Scientist: The target is an ArnR1-like winged helix-turn-helix domain-containing protein from a Candidatus Bathyarchaeota archaeon.

Target sequence: MTRRTRAEVILNILTLASNGVTKTRLMYHCNMNYMHFNRYLKELLEAELIQELKTNSAEGIIRKYKTTEKGMQLVEILRKAKEYINI

Starting nanobody, numbered sequentially: QVQLQESGGGLEQPGGSLRLSCATSGVISSIIEMGWYRQAPGKQRELVATFDIGGNTDYADFVEGRFTISRDNAKNTVYLQMNGLRPEDTAVYYCHADLVDAVRDIDLVYWGQGTQVTVSS

Predicted structure:
């Protein structure tokens, strides 16, 4: 029985958020419940691998997430590692 | 559009209890996560408890089993039952909701105005 590795999940999140993405779209494509996704997201924010973009609107605060330059460096490292090992 | 209104804060003794309420109104079918955050003076706002539309709950480690988040769907109200209160629980508590507008492909975040909880030392 194969579970997704932590590295695979992080790679997916950072890749999907490279040009900015809603939280909901990230969760959908990562096939995660809110609780597990929020834990990954908190960790990535604290490590400055992803950043939160906020825009005020008449209806509330519009929120998106975008992978930082540091995060894109990690994406390249993880992609290269995947060529050599199963992650 | 969603409106959040907190109530139930107040002054309490160490070891006491309070129940915070967050009434929601508006397009509540778009809410995918709700919860409580708190902010003490000079500190960053921090997560206390959340629940999602699947009924899964999450609590910050400092809660240590003392608080329980729940909801009453008939009243569109989310609760935070706070037991075993400590002086370090003193803060403004904010209700928070994440919503999805699938038509416009955006996420919206709403905050209440906050309710003060004070636990005497």
């Amino acid at each position: 029985m194969t579970r997704r590795t932590r590295a695979e999940v992080i790679l997916n999140i950072l890749t999907l958020a490279s040009n900015g993405v809603t939280k909901t779209r990230l969760m959908y494509h990562c096939n995660m419940n809110y609780m597990h996704f929020n834990r990954y997201l908190k960790e990535l924010l604290e490590a400055e691998l992803i950043q939160e973009l906020k825009t005020n609107s008449a209806e509330g605060i519009i929120r998106k997430y975008k992978t930082t330059e540091k995060g894109m460096q990690l994406v390249e490292i993880l992609r290269k590692a995947k060529e050599y090992i199963n992650i | 559009q969603v409106q959040l209104q907190e109530s139930g804060g107040g002054l309490e003794q160490p070891g006491g209890s309070l129940r915070l309420s967050c009434a929601t109104s508006g397009v509540i079918s778009s809410i995918i996560e709700m919860g409580w955050y708190r902010q003490a003076p000079g500190k960053q706002r921090e997560l206390v408890a959340t629940f999602d539309i699947g009924g899964n709950t999450d609590y910050a480690d400092f809660v240590e089993g003392r608080f329980t988040i729940s909801r009453d769907n008939a009243k569109n109200t989310v609760y935070l039952q706070m037991n075993g209160l400590r002086p370090e629980d003193t803060a403004v508590y904010y209700c928070h909701a994440d919503l999805v507008d699938a038509v416009r492909d955006i996420d919206l975040v709403y905050w209440g105005q906050g309710t003060q909880v004070t636990v005497s030392s």

Colleague: All structures and binding effects here are inferred by computation, not observed.

Scientist: The first trial pairs Asp58Tyr with Asp107Tyr. The binder's Asp58 touches target Met35 and salt-bridges Arg39. Its Asp107, in CDR3, rests on Thr22 and hydrogen-bonds to Thr24 and the backbones of Lys23, Thr24 and Arg63. Worth it?

Colleague: Probably not; binding is predicted to fall. No reliable pose emerges. Both changes replace a small acid near basic target residues with a bulky ring, so either could be responsible.

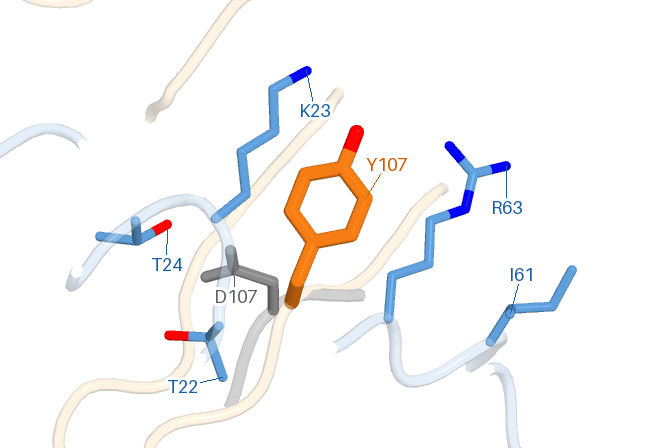
Asp107Tyr near target Thr22, Lys23, Thr24 and Arg63, with the old side chain gray, the new orange and the target blue. Throughout, dashed lines are the polar contacts of just the one model drawn; the text follows the consensus of the predictions, so the two can differ.

Scientist: Are Asp52Phe and Leu108Asn together favourable? Asp52, in CDR2, lies against target Tyr34, and Leu108, in CDR3, against Glu59, Gly60 and Ile62.

Colleague: Unfavourable, by prediction, and the placement is uncertain. Polar asparagine may cover Ile62 poorly, but the two effects can't be separated.

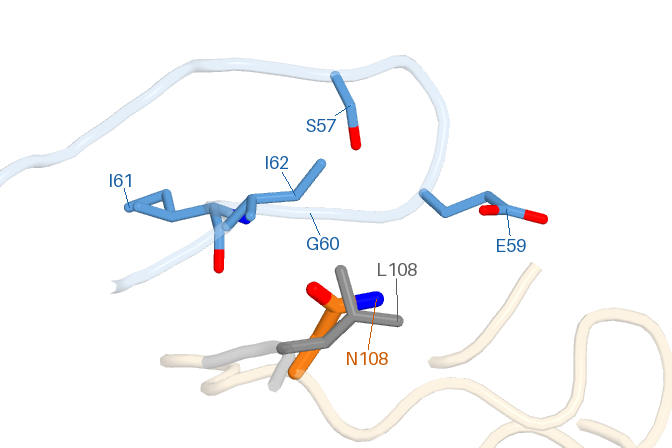
Leu108Asn, overlaid on the earlier pose, near target Glu59, Gly60 and Ile62.

Scientist: How does Gly54Asp compare with the incumbent? That CDR2 glycine has no lasting target contact.

Colleague: Predicted affinity matches closely, so the incumbent stays. The aspartate finds no stable partner either, which may be why. Elsewhere, the binder's Tyr110 stops touching target Gly60.

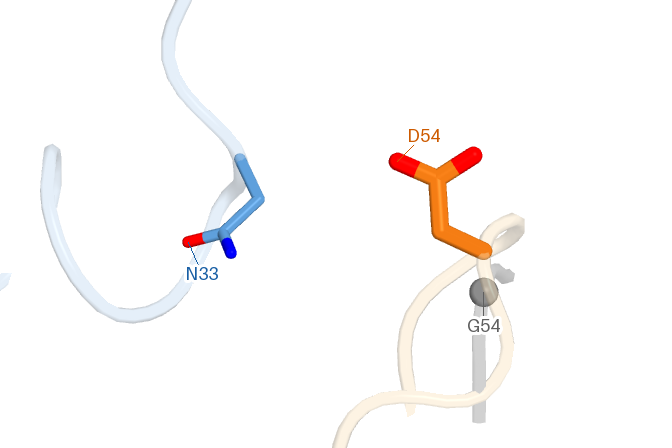
Gly54Asp near target Asn33.

Scientist: I only have budget for improvements. Does Leu108Val qualify, at that contact with target Glu59, Gly60 and Ile62?

Colleague: It doesn't; modelled binding goes down, without a dependable pose. Valine is still hydrophobic but shorter, so this position probably needs reach too.

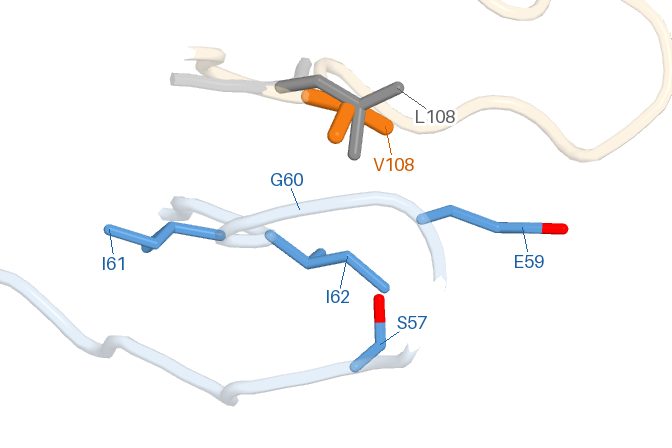
Leu108Val near target Glu59, Gly60 and Ile62.

Scientist: Summarise the consequence of Asp105Thr with Tyr110Phe, both in CDR3. Asp105 grazes target Thr22 and Arg25. Tyr110 rests on Glu59 and Gly60 and hydrogen-bonds to the Glu59 backbone.

Colleague: Reduced binding is predicted, with the pose unresolved. The pair removes a charge near Arg25 and a hydroxyl that may supply the bond to Glu59. Either loss could matter.

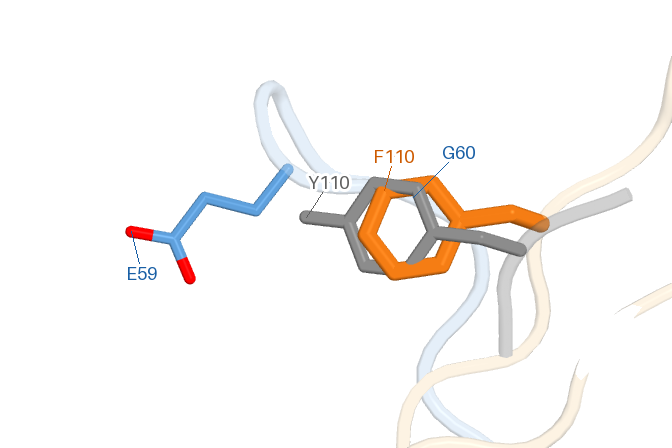
Tyr110Phe near target Glu59 and Gly60.

Scientist: What about Asp58Trp with Tyr110Asn? Asp58 meets target Met35 and Arg39, while Tyr110 meets Glu59 and Gly60. Worth it?

Colleague: Probably not; weaker binding is expected, and no trustworthy complex appears. Tryptophan cannot form the salt bridge and asparagine lacks tyrosine's broad ring, though neither is tested alone.

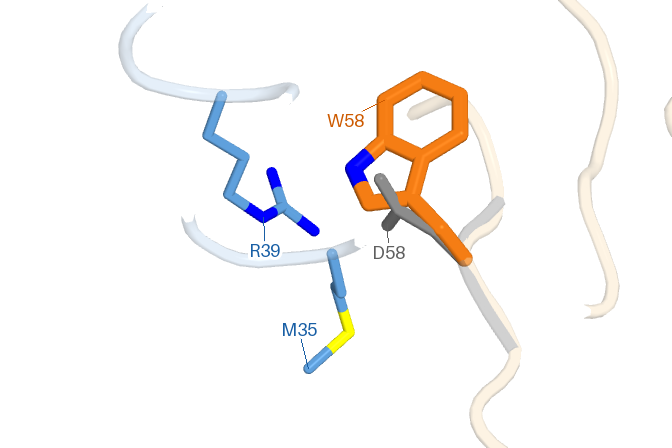
Asp58Trp, overlaid on the earlier pose, near target Met35 and Arg39.

Scientist: Is Arg104Val favourable or unfavourable? This CDR3 arginine forms a salt bridge with target Glu59.

Colleague: Unfavourable in the prediction, which settles on no clear pose. A short, neutral valine cannot pair with Glu59, the likely cost.

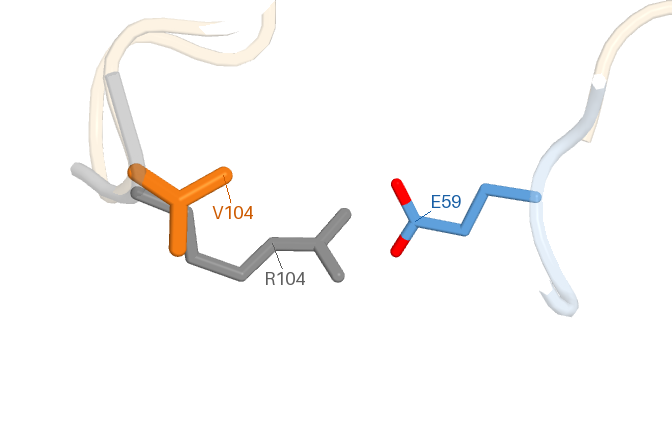
Arg104Val near target Glu59.

Scientist: How does Ile32Met compare with the incumbent? Ile32, in CDR1, sits against the target's helical Tyr34.

Colleague: It outperforms it in predicted affinity and becomes the incumbent. Methionine touches the same tyrosine, so the contacts don't explain the gain. Its flexible, unbranched chain may fit the ring better.

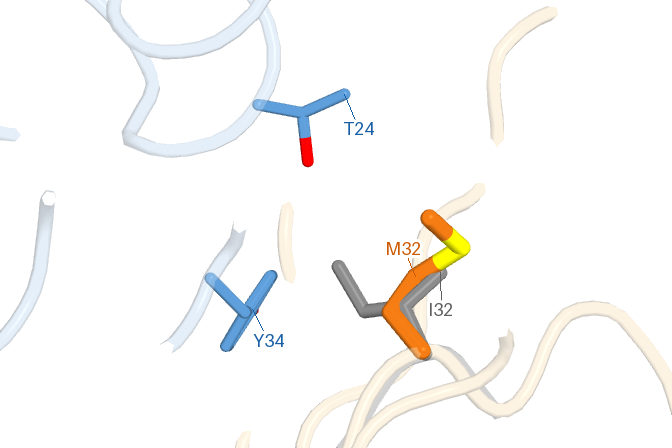
Ile32Met near target Thr24 and Tyr34.

Scientist: Does Asp107Arg qualify for my budget? In this incumbent, Asp107 keeps its contacts with target Thr22, Lys23, Thr24 and Arg63, and also salt-bridges Arg63.

Colleague: It doesn't; computed binding drops sharply, with no convincing pose. Aspartate suits the exposed backbone NH groups at the start of a helix. Arginine probably loses that fit while bringing positive charge toward Lys23 and Arg63.

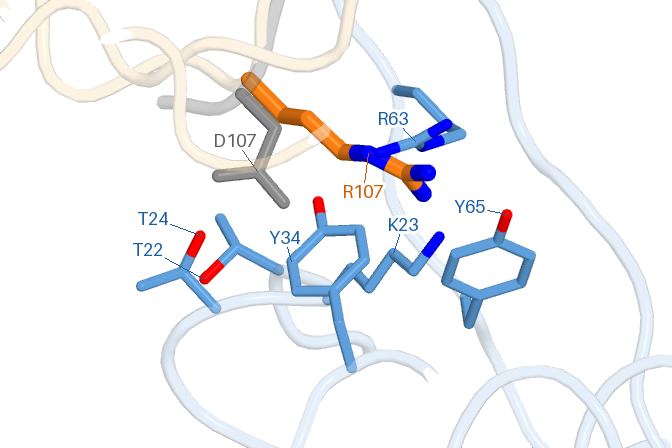
Asp107Arg, overlaid on the earlier pose, near target Thr22, Lys23, Thr24 and Arg63.

Scientist: Summarise Asp105Glu. Asp105 now forms a salt bridge with target Arg25.

Colleague: Reduced binding, as modelled, and an uncertain pose. The charge is preserved, so the extra length may misplace the carboxylate.

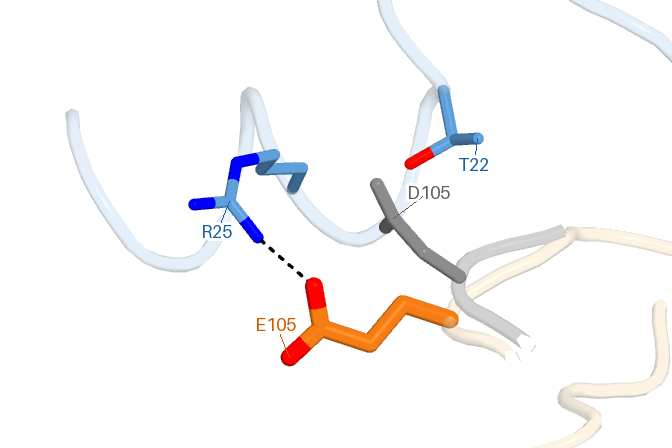
Asp105Glu near target Thr22 and Arg25.

Scientist: Consider Gly54Asp with Val100His. Gly54 still has no regular partner, and Val100, in CDR3, touches target Thr24. Worth it?

Colleague: Probably, yes. A gain is predicted, and both changes join the incumbent. His100 stays against Thr24, and Asp54 now hydrogen-bonds to the Tyr34 backbone. However, the binder's Glu33 loses its bond to target Asn38, and Asp58 loses Met35 and Arg39. Gly54Asp was neutral earlier, hinting that histidine helps, but the background differs and the two may cooperate.

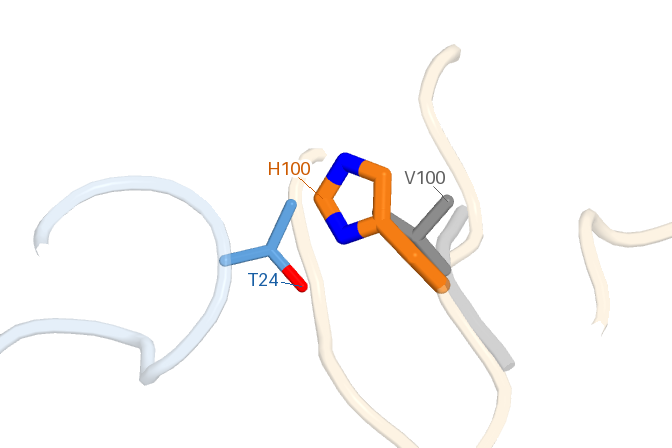
Val100His near target Thr24.

Scientist: Is Asp107Ile favourable? The aspartate still rests on target Thr22 and bonds to Lys23, Thr24 and Arg63.

Colleague: Strongly unfavourable, by prediction, with no credible pose. Isoleucine's side chain accepts no hydrogen bonds, so it probably leaves the helix's polar groups unsatisfied.

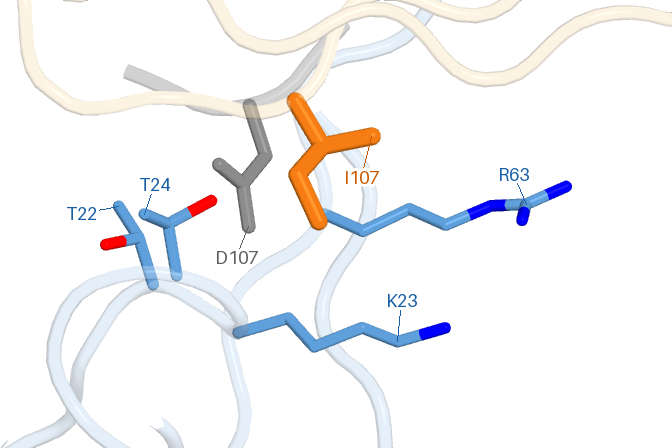
Asp107Ile near target Thr22, Lys23, Thr24 and Arg63.

Scientist: How does Glu33Tyr with Asp98Gly compare? The binder's Glu33, in CDR1, touches target Tyr34. Asp98, in CDR3, hydrogen-bonds to Tyr34 and salt-bridges Lys23 and Arg63.

Colleague: It falls short of the incumbent in predicted affinity. Tyr33 keeps the Tyr34 contact and bonds to Arg63, but Gly98 holds nothing. The binder's Met32 and Asp54 lose Tyr34, Asp58 replaces Asn56 against Met35, and Val109 gains packing on Ile61. Removing two acids beside a basic patch plausibly outweighs the gains.

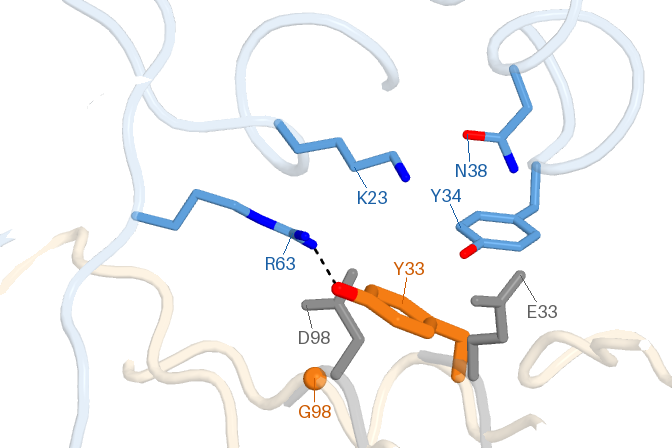
Glu33Tyr and Asp98Gly near target Lys23, Tyr34, Asn38 and Arg63.

Scientist: Does Ile106Pro with Asp107Glu qualify? Ile106, in CDR3, only brushes target Thr22 and Ile62, while Asp107 has its network with Thr22, Lys23, Thr24 and Arg63.

Colleague: It doesn't; predicted binding goes far down, and the pose is unreliable. Glutamate keeps the charge but may overshoot the site, while proline could distort the loop. The blame can't be divided.

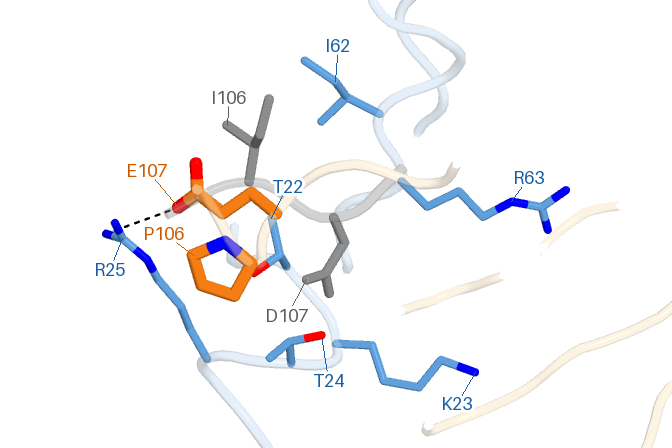
Ile106Pro and Asp107Glu near target Thr22, Lys23, Thr24, Ile62 and Arg63.

Scientist: Summarise Asn56Ile with Asp107His. Asn56, in CDR2, lies against target Met35, and Asp107 holds that same network.

Colleague: Greatly reduced binding is expected, with no firm placement. Histidine is a poor substitute for a compact carboxylate, and the single changes at 107 make it the likelier cause. Asn56Ile's own effect is unknown.

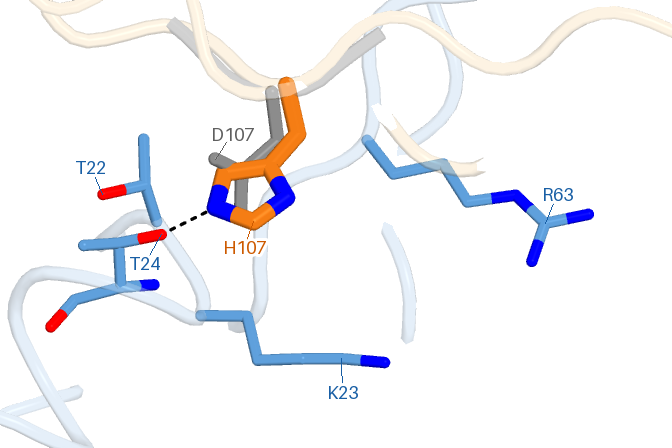
Asp107His near target Thr22, Lys23, Thr24 and Arg63.

Scientist: Now Asp52Phe with Leu108Phe. Asp52 touches target Tyr34, and Leu108 touches Glu59 and Ile62. Worth it?

Colleague: Probably, yes. A large gain is predicted, and both changes are kept. Phe52 spreads across Tyr34, Met35 and Asn38, and Phe108 covers Glu59, Gly60 and Ile62. The binder's Met32 gains Thr24, Ile53 gains Tyr34, and Glu33 trades Tyr34 for a salt bridge with Lys23. Asn56 leaves Met35, and Asp98 loses its Tyr34 bond.

Both rings probably bury more surface, though neither is isolated. Asp52Phe also appeared in the losing pair with Leu108Asn, so its partner change or background evidently matters.

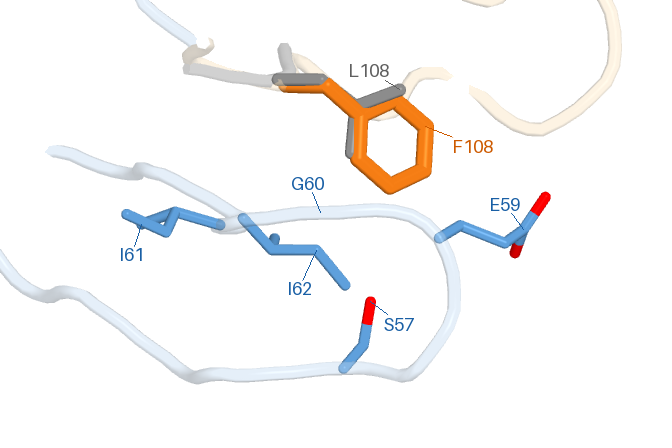
Leu108Phe near target Glu59, Gly60 and Ile62.

Scientist: Which design is best overall?

Colleague: This one, carrying Ile32Met, Asp52Phe, Gly54Asp, Val100His and Leu108Phe. It is predicted to bind far better than the start, with a confidently modelled interface.

Final sequence: QVQLQESGGGLEQPGGSLRLSCATSGVISSIMEMGWYRQAPGKQRELVATFFIDGNTDYADFVEGRFTISRDNAKNTVYLQMNGLRPEDTAVYYCHADLHDAVRDIDFVYWGQGTQVTVSS

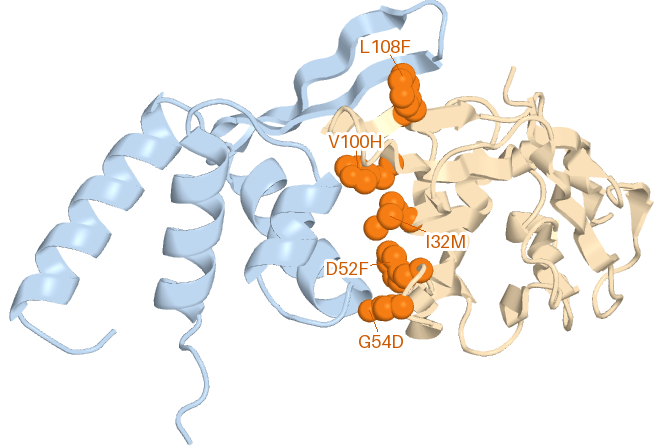
The final complex, with the target pale blue, the binder pale orange and changed side chains as orange spheres.

Scientist: What does this target want from a binder?

Colleague: The predictions favour aspartate at binder position 107 above all, against the helix start at target Lys23 and Thr24. Its backbone and Val109's pair with the target strand at Arg63 and Ile61. Around that anchor, they favour complementary charges: Glu33 and Asp98 facing Lys23, Asp98 also facing Arg63, Asp58 facing Arg39, and Arg104 facing Glu59. They also favour keeping the short Asp105 near Thr22 and Arg25, and Tyr110 at the Glu59 loop.

The modelled gains come with Met32 and Phe52 around target Tyr34, Phe108 over Gly60 and Ile62, and the pairing of Asp54 at Tyr34's backbone with His100 at Thr24. The predictions argue against replacing Asp107, shrinking residue 108, lengthening Asp105, or removing the charges that face the target's basic residues and Glu59.